# Substitutions in a minibinder against a bacterial hemerythrin-like domain-containing protein

Target sequence: MLFVWDDSYRTGVEEIDHDHKGLVNLINDLYEAMQDGSGGALLLPIFSALKHYTEDHFAKEERYMIECEAPDQSKHFQEHKRMAETLADLESRHRHGEAAISLQTLTFLRDWLKNHICVVDQAMAAKIKNQTERQDA

Starting binder: SEKERIERMAEELLEEVIREIRRNGGRGKEEIIARALRRAERRTRSRRVRRMLALFARLLLMILQ

The structures and binding effects described here, however plausible, were all computed rather than measured.

## Round 1

The binder received p.Ala10Leu + p.Glu11Met in helix 1, where both original residues touched target Pro45. The pair seemed to enhance predicted affinity, and this variant became the working design.

Leu10 reached target Ala41, Leu42 and Pro45, while Met11 met target Leu44, Pro45 and Ser48. Larger nonpolar side chains probably covered this hydrophobic patch better. The pose also shifted: binder Glu15 and Arg22 formed salt bridges to target Arg95 and Glu55, respectively, while helix 3 lost some packing.

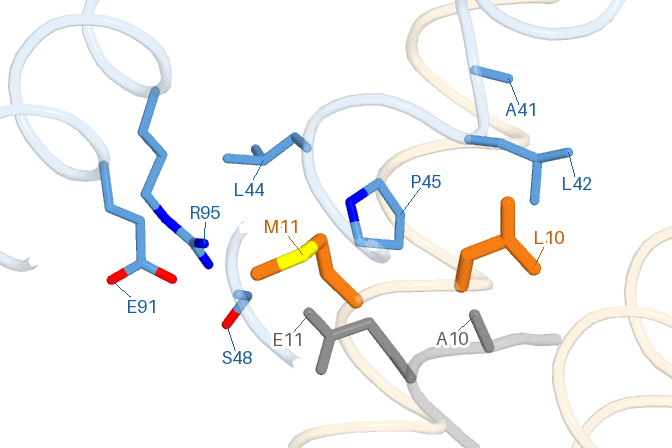
Substitutions p.Ala10Leu + p.Glu11Met (old side chains gray, new ones orange) beside target Ala41, Leu42, Leu44, Pro45 and Ser48 (blue). The close-ups each come from a single predicted structure, whose polar contacts are dashed; the description keeps to bonds found in a majority of the models.

## Round 2

Next came p.Lys3Glu + p.Leu64Phe. Lys3 had rested against target Gly40 and Ala41, and Leu64 had grazed target Tyr53. My read of the prediction was a probable gain in affinity, so both substitutions entered the working design.

Glu3 only brushed the same two residues, Phe64 had no lasting partner, and binder Arg22 lost its polar links. The contacts did not explain the gain.

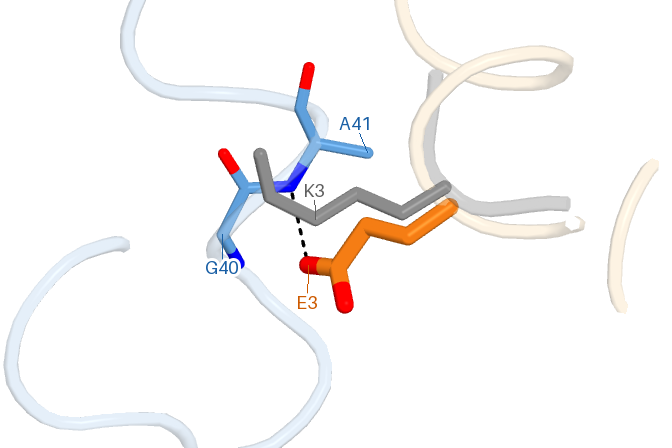
Substitution p.Lys3Glu near target Gly40 and Ala41.

## Round 3

In p.Ala36Ile + p.Met52Asp, Ala36 of helix 2 had made no regular target contact, while Met52 of helix 3 had touched target Leu42. It appeared that the pair left predicted affinity far lower, and it was dropped.

Ile36 stayed off the interface, Asp52 skimmed target Ser38, Ala41 and Leu42, and binder Leu55 picked up target Leu42. Either lost methionine packing or crowding within the binder could have been responsible.

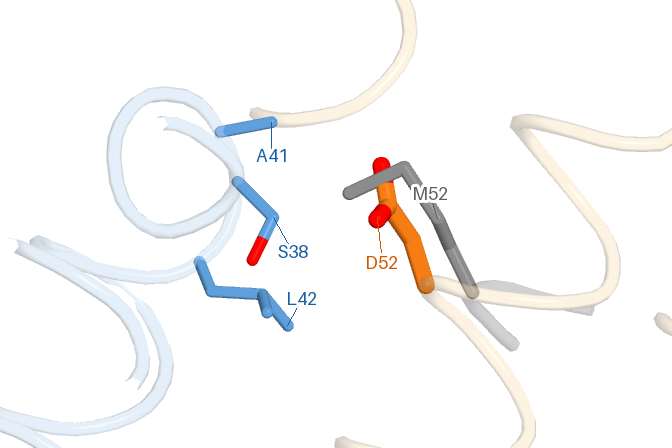
Substitution p.Met52Asp near target Ser38, Ala41 and Leu42.

## Round 4

The substitutions p.Ala36Ile + p.Arg50Lys replaced two residues that had no consistent target partner. The variant's modelled interaction lost much strength against the working design, which was kept.

Neither new residue engaged the target. Since arginine to lysine preserved the charge, suspicion fell on Ile36, whose branched bulk may have disturbed the binder's fold.

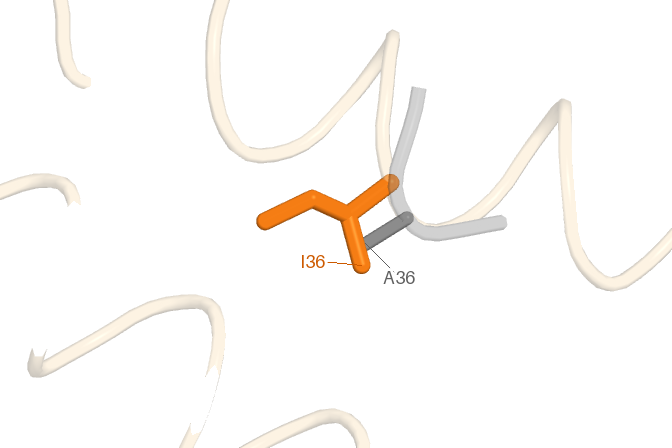
Substitution p.Ala36Ile, with no target residue near enough to draw.

## Round 5

Before p.Ile18Tyr + p.Phe56Ala, Ile18 had leaned on target His52, and Phe56 had covered target Leu42, Pro45 and Ile46. With the pair in place, predicted binding was much weaker, and the working design stood.

Tyr18 still met target His52, but Ala56 reached nothing, and binder Leu10 and Leu14 lost some of their former partners. Removing the ring probably left a hydrophobic gap.

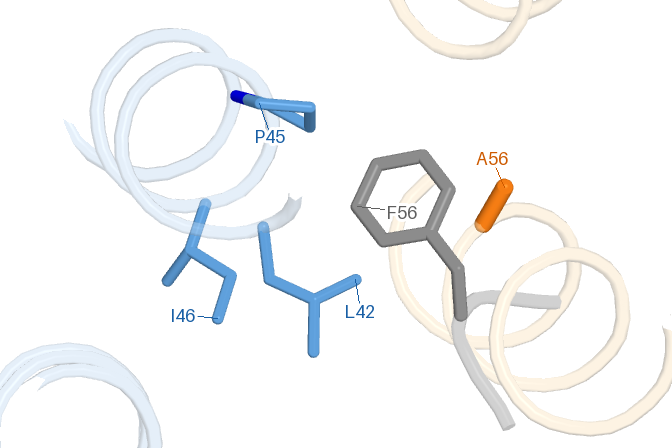
Substitution p.Phe56Ala beside target Leu42, Pro45 and Ile46.

## Round 6

The pair p.Leu10Trp + p.Ile63Trp replaced Leu10, which had touched target Ala41, Leu42 and Pro45, and Ile63, which had touched target Leu26 and Tyr53. Relative to the working design, it made the computed interaction far weaker and was discarded.

No reliable binding pose emerged. One or both indole rings may have been too large for sites that had suited aliphatic chains.

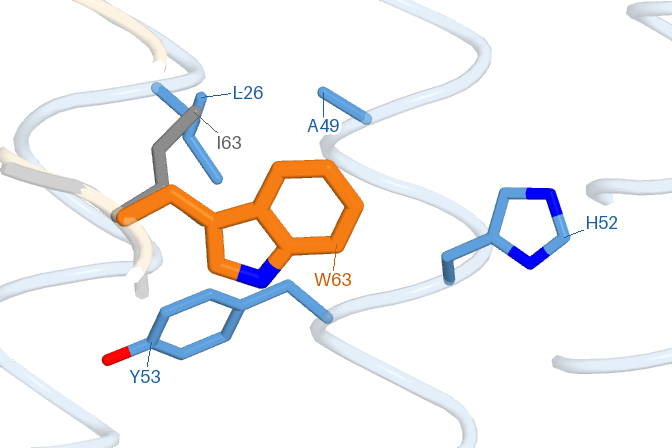
Substitution p.Ile63Trp near target Leu26, Ala49, His52 and Tyr53.

## Round 7

For p.Glu3Leu + p.Glu7Leu, Glu3 had brushed target Gly40 and Ala41, and Glu7 had lain along target Ala41, Leu44 and Pro45. The pair seemed to diminish predicted affinity sharply and was not retained.

Leu3 touched target Ala41, and Leu7 kept target Leu44 and Pro45, but binder Ile6 lost target Ala41 and binder Phe56 lost target Ile46. The added hydrophobicity may have unsettled neighbouring packing.

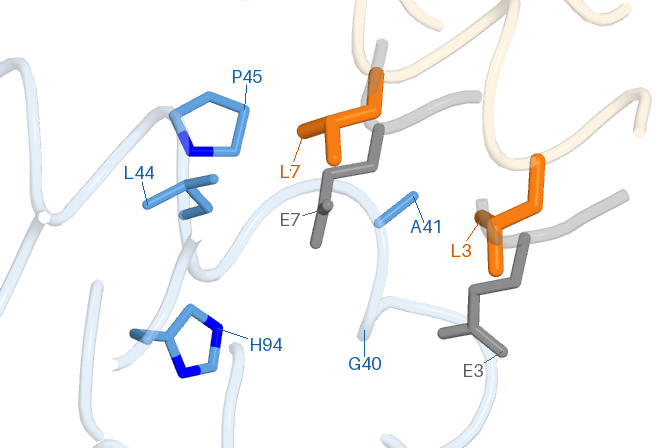
Substitutions p.Glu3Leu + p.Glu7Leu near target Gly40, Ala41, Leu44 and Pro45.

## Round 8

In p.Ile6Asn + p.Glu7Asp, both original residues had touched target Ala41, with Glu7 extending to target Leu44 and Pro45. I read the prediction as a probable large loss in affinity, leaving the working design unchanged.

The binder could not be placed with confidence. Asparagine and aspartate, both short, polar and less suited to helices, may have weakened this end of helix 1.

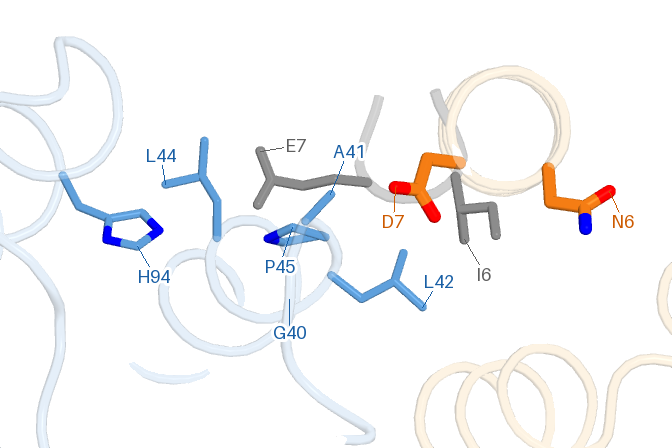
Substitutions p.Ile6Asn + p.Glu7Asp near target Ala41, Leu42, Leu44 and Pro45.

## Round 9

The substitutions p.Leu10Thr + p.Phe56Met altered two residues that had shared target Leu42 and Pro45. It appeared that they left modelled affinity much lower, and neither was kept.

Thr10 held only target Pro45, Met56 had no stable partner, and binder Leu14 lost target Ser48 and Ala49. Shrinking both side chains together probably left the patch underfilled.

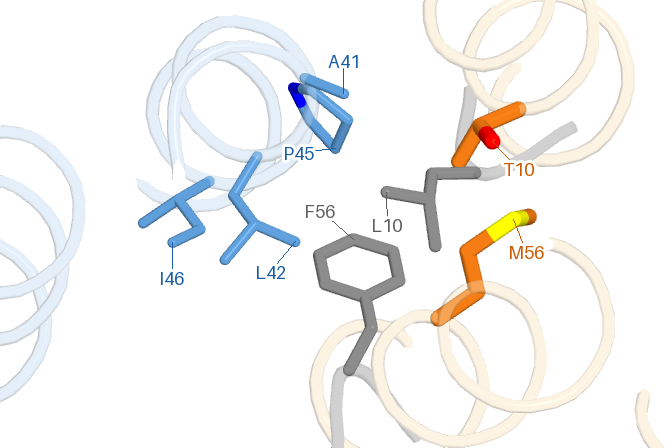
Substitutions p.Leu10Thr + p.Phe56Met beside target Ala41, Leu42, Pro45 and Ile46.

## Round 10

Among the residues changed by p.Glu30Lys + p.Ala36Ile + p.Met52Asp, only Met52 had regularly touched the target, at Leu42. The variant's predicted interaction lost strength against the working design, and it was set aside.

Asp52 grazed target Ala41 and Leu42, and binder Leu55 again gained target Leu42. The loss was smaller than in round 3, so Lys30, the only difference, apparently softened it without engaging the target.

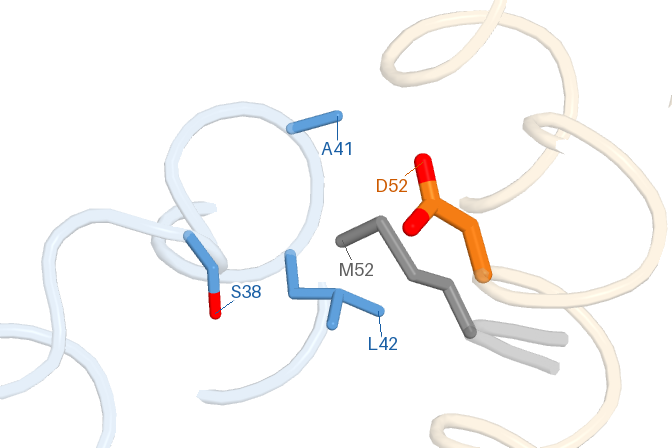
Substitution p.Met52Asp beside target Ser38, Ala41 and Leu42.

## Round 11

Before p.Glu7Arg + p.Phe56Arg, Glu7 had met target Ala41, Leu44 and Pro45, and Phe56 had met target Leu42, Pro45 and Ile46. With both arginines in place, expected binding was far weaker, so the working design stayed.

No dependable pose was found. Burying a positive charge against this nonpolar surface was probably costly.

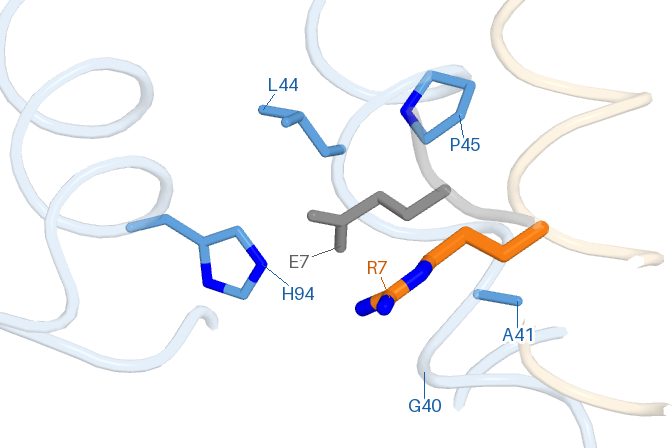
Substitution p.Glu7Arg near target Ala41, Leu44, Pro45 and His94.

## Round 12

The pair p.Met11Trp + p.Ile18Gln replaced Met11, which had spanned target Leu44, Pro45 and Ser48, and Ile18, which had touched target His52. Relative to the working design, it made the predicted interaction much weaker and was abandoned.

The binder's placement became uncertain. Rigid tryptophan may have fitted poorly where methionine could bend, or glutamine may have given up useful nonpolar contact.

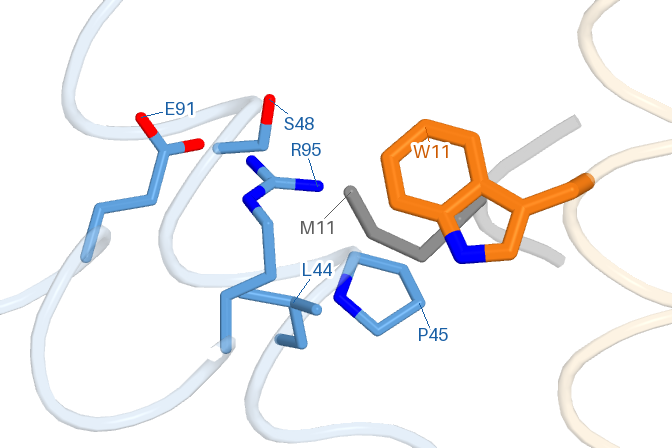
Substitution p.Met11Trp near target Leu44, Pro45, Ser48, Glu91 and Arg95.

## Round 13

In p.Leu37Phe + p.Met52Asp + p.Met62Glu, Met52 had touched target Leu42, while Leu37 and Met62 had no persistent target contact. The trio seemed to enhance predicted affinity and became the working design.

Asp52 skimmed target Ala41 and Leu42, and Phe37 and Glu62 stayed off the interface. Binder Leu55 took up target Leu42, and binder Arg22 regained its salt bridge to target Glu55. No single substitution could be credited, but Asp52 was evidently tolerable here, which cast further suspicion on Ile36 in rounds 3 and 10.

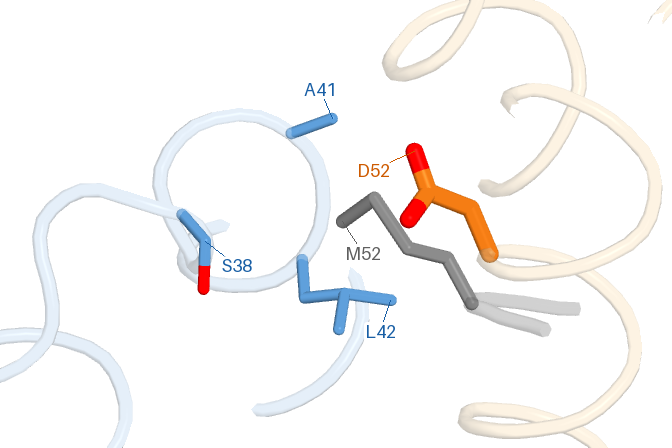
Substitution p.Met52Asp shown with target Ser38, Ala41 and Leu42.

## Round 14

Next was p.Glu3Ala + p.Leu55Lys + p.Phe56Met. Glu3 had touched target Gly40 and Ala41, Leu55 target Leu42, and Phe56 target Leu42, Pro45 and Ile46. My read of the prediction was probably no real difference, and the working design was kept.

Ala3 grazed target Gly39 and Ala41, while Lys55 still met target Leu42, presumably through its aliphatic stem. Unlike in round 9, Met56 preserved all of phenylalanine's partners, perhaps because binder Leu10 remained beside it.

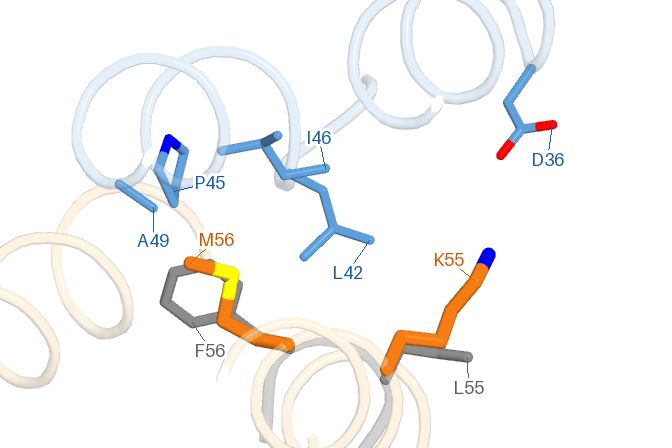
Substitutions p.Leu55Lys + p.Phe56Met near target Asp36, Leu42, Pro45 and Ile46.

## Round 15

Before p.Leu10Arg + p.Asp52Ile + p.Phe56Tyr, Leu10 and Phe56 had shared target Leu42 and Pro45, and Asp52 had skimmed target Ala41 and Leu42. It appeared that the trio left computed affinity far lower, and it was dropped.

No trustworthy pose resulted. Arginine's charge, and possibly tyrosine's hydroxyl, would have suited the hydrophobic patch poorly.

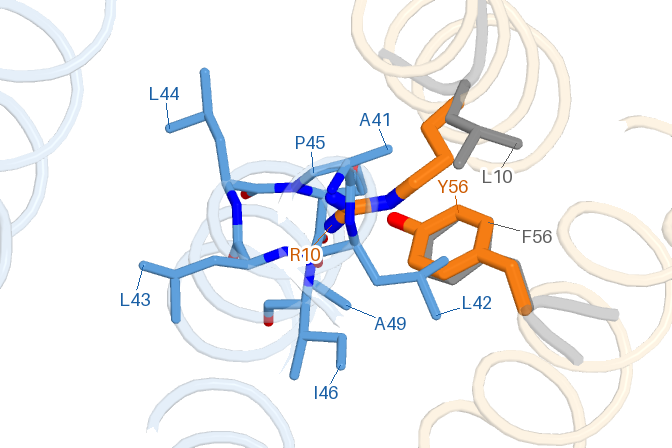
Substitutions p.Leu10Arg + p.Phe56Tyr, with the variant laid onto the earlier design's pose, near target Leu42, Pro45 and Ile46.

## Round 16

For p.Glu7Leu + p.Leu14Met, Glu7 had touched target Ala41 and Leu44, and Leu14 had touched target Ser48 and Ala49. The variant's predicted interaction lost much strength against the working design, and it was not adopted.

Met14 added target His52, and Leu7 traded target Ala41 for Pro45, but binder Glu3 and Ile6 lost their contacts. Ile6 had also let go in round 7, suggesting that Leu7 loosened the start of helix 1.

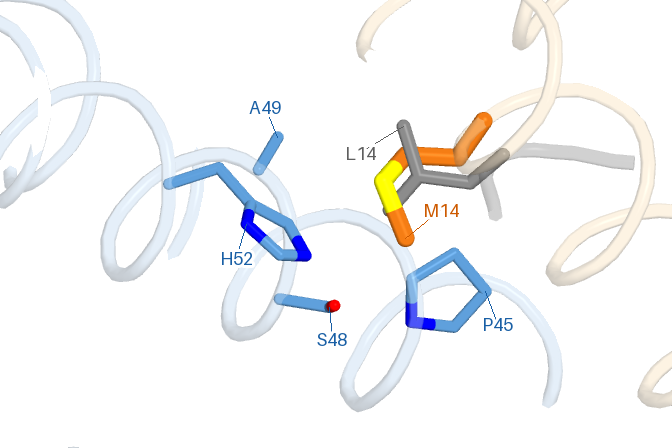
Substitution p.Leu14Met near target Pro45, Ser48, Ala49 and His52.

## What the predictions favored

The best design came from round 13 and carried the substitutions of rounds 1, 2 and 13. It had a confidently modelled interface and was predicted to bind far better than the starting binder.

Final binder: SEEERIERMLMELLEEVIREIRRNGGRGKEEIIARAFRRAERRTRSRRVRRDLALFARLLLEIFQ

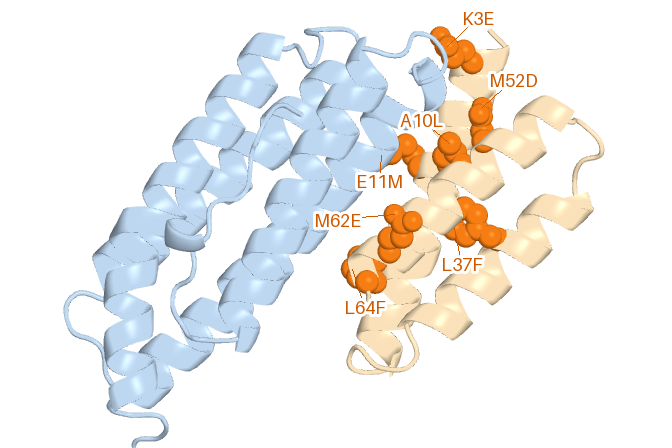
The whole final complex, with the target pale blue, the binder pale orange and side chains that differ from the start as orange spheres.

The predictions favored nonpolar cover for the target's Ala41 to Ala49 stretch, especially Leu42 and Pro45. On the binder, this meant isoleucine at 6, leucine at 10 and 14, methionine at 11, and phenylalanine at 56, where methionine was tolerated in one variant that kept Leu10. Binder Leu55, Leu59 and Ile63 extended the packing to target Leu42, Ile46, Leu26 and Tyr53, and binder Ile18 covered target His52. Complementary charges completed the interface, with binder Glu15 meeting target Arg95 and binder Arg22 meeting target Glu55 and Asp56.

Because substitutions always came in groups, the cautions remained inferences. The predictions favored keeping binder Glu7 and Ala36, and avoiding tryptophan at 10, 11 or 63, arginine at 10 or 56, alanine at 56, and short polar residues at 6 or 10.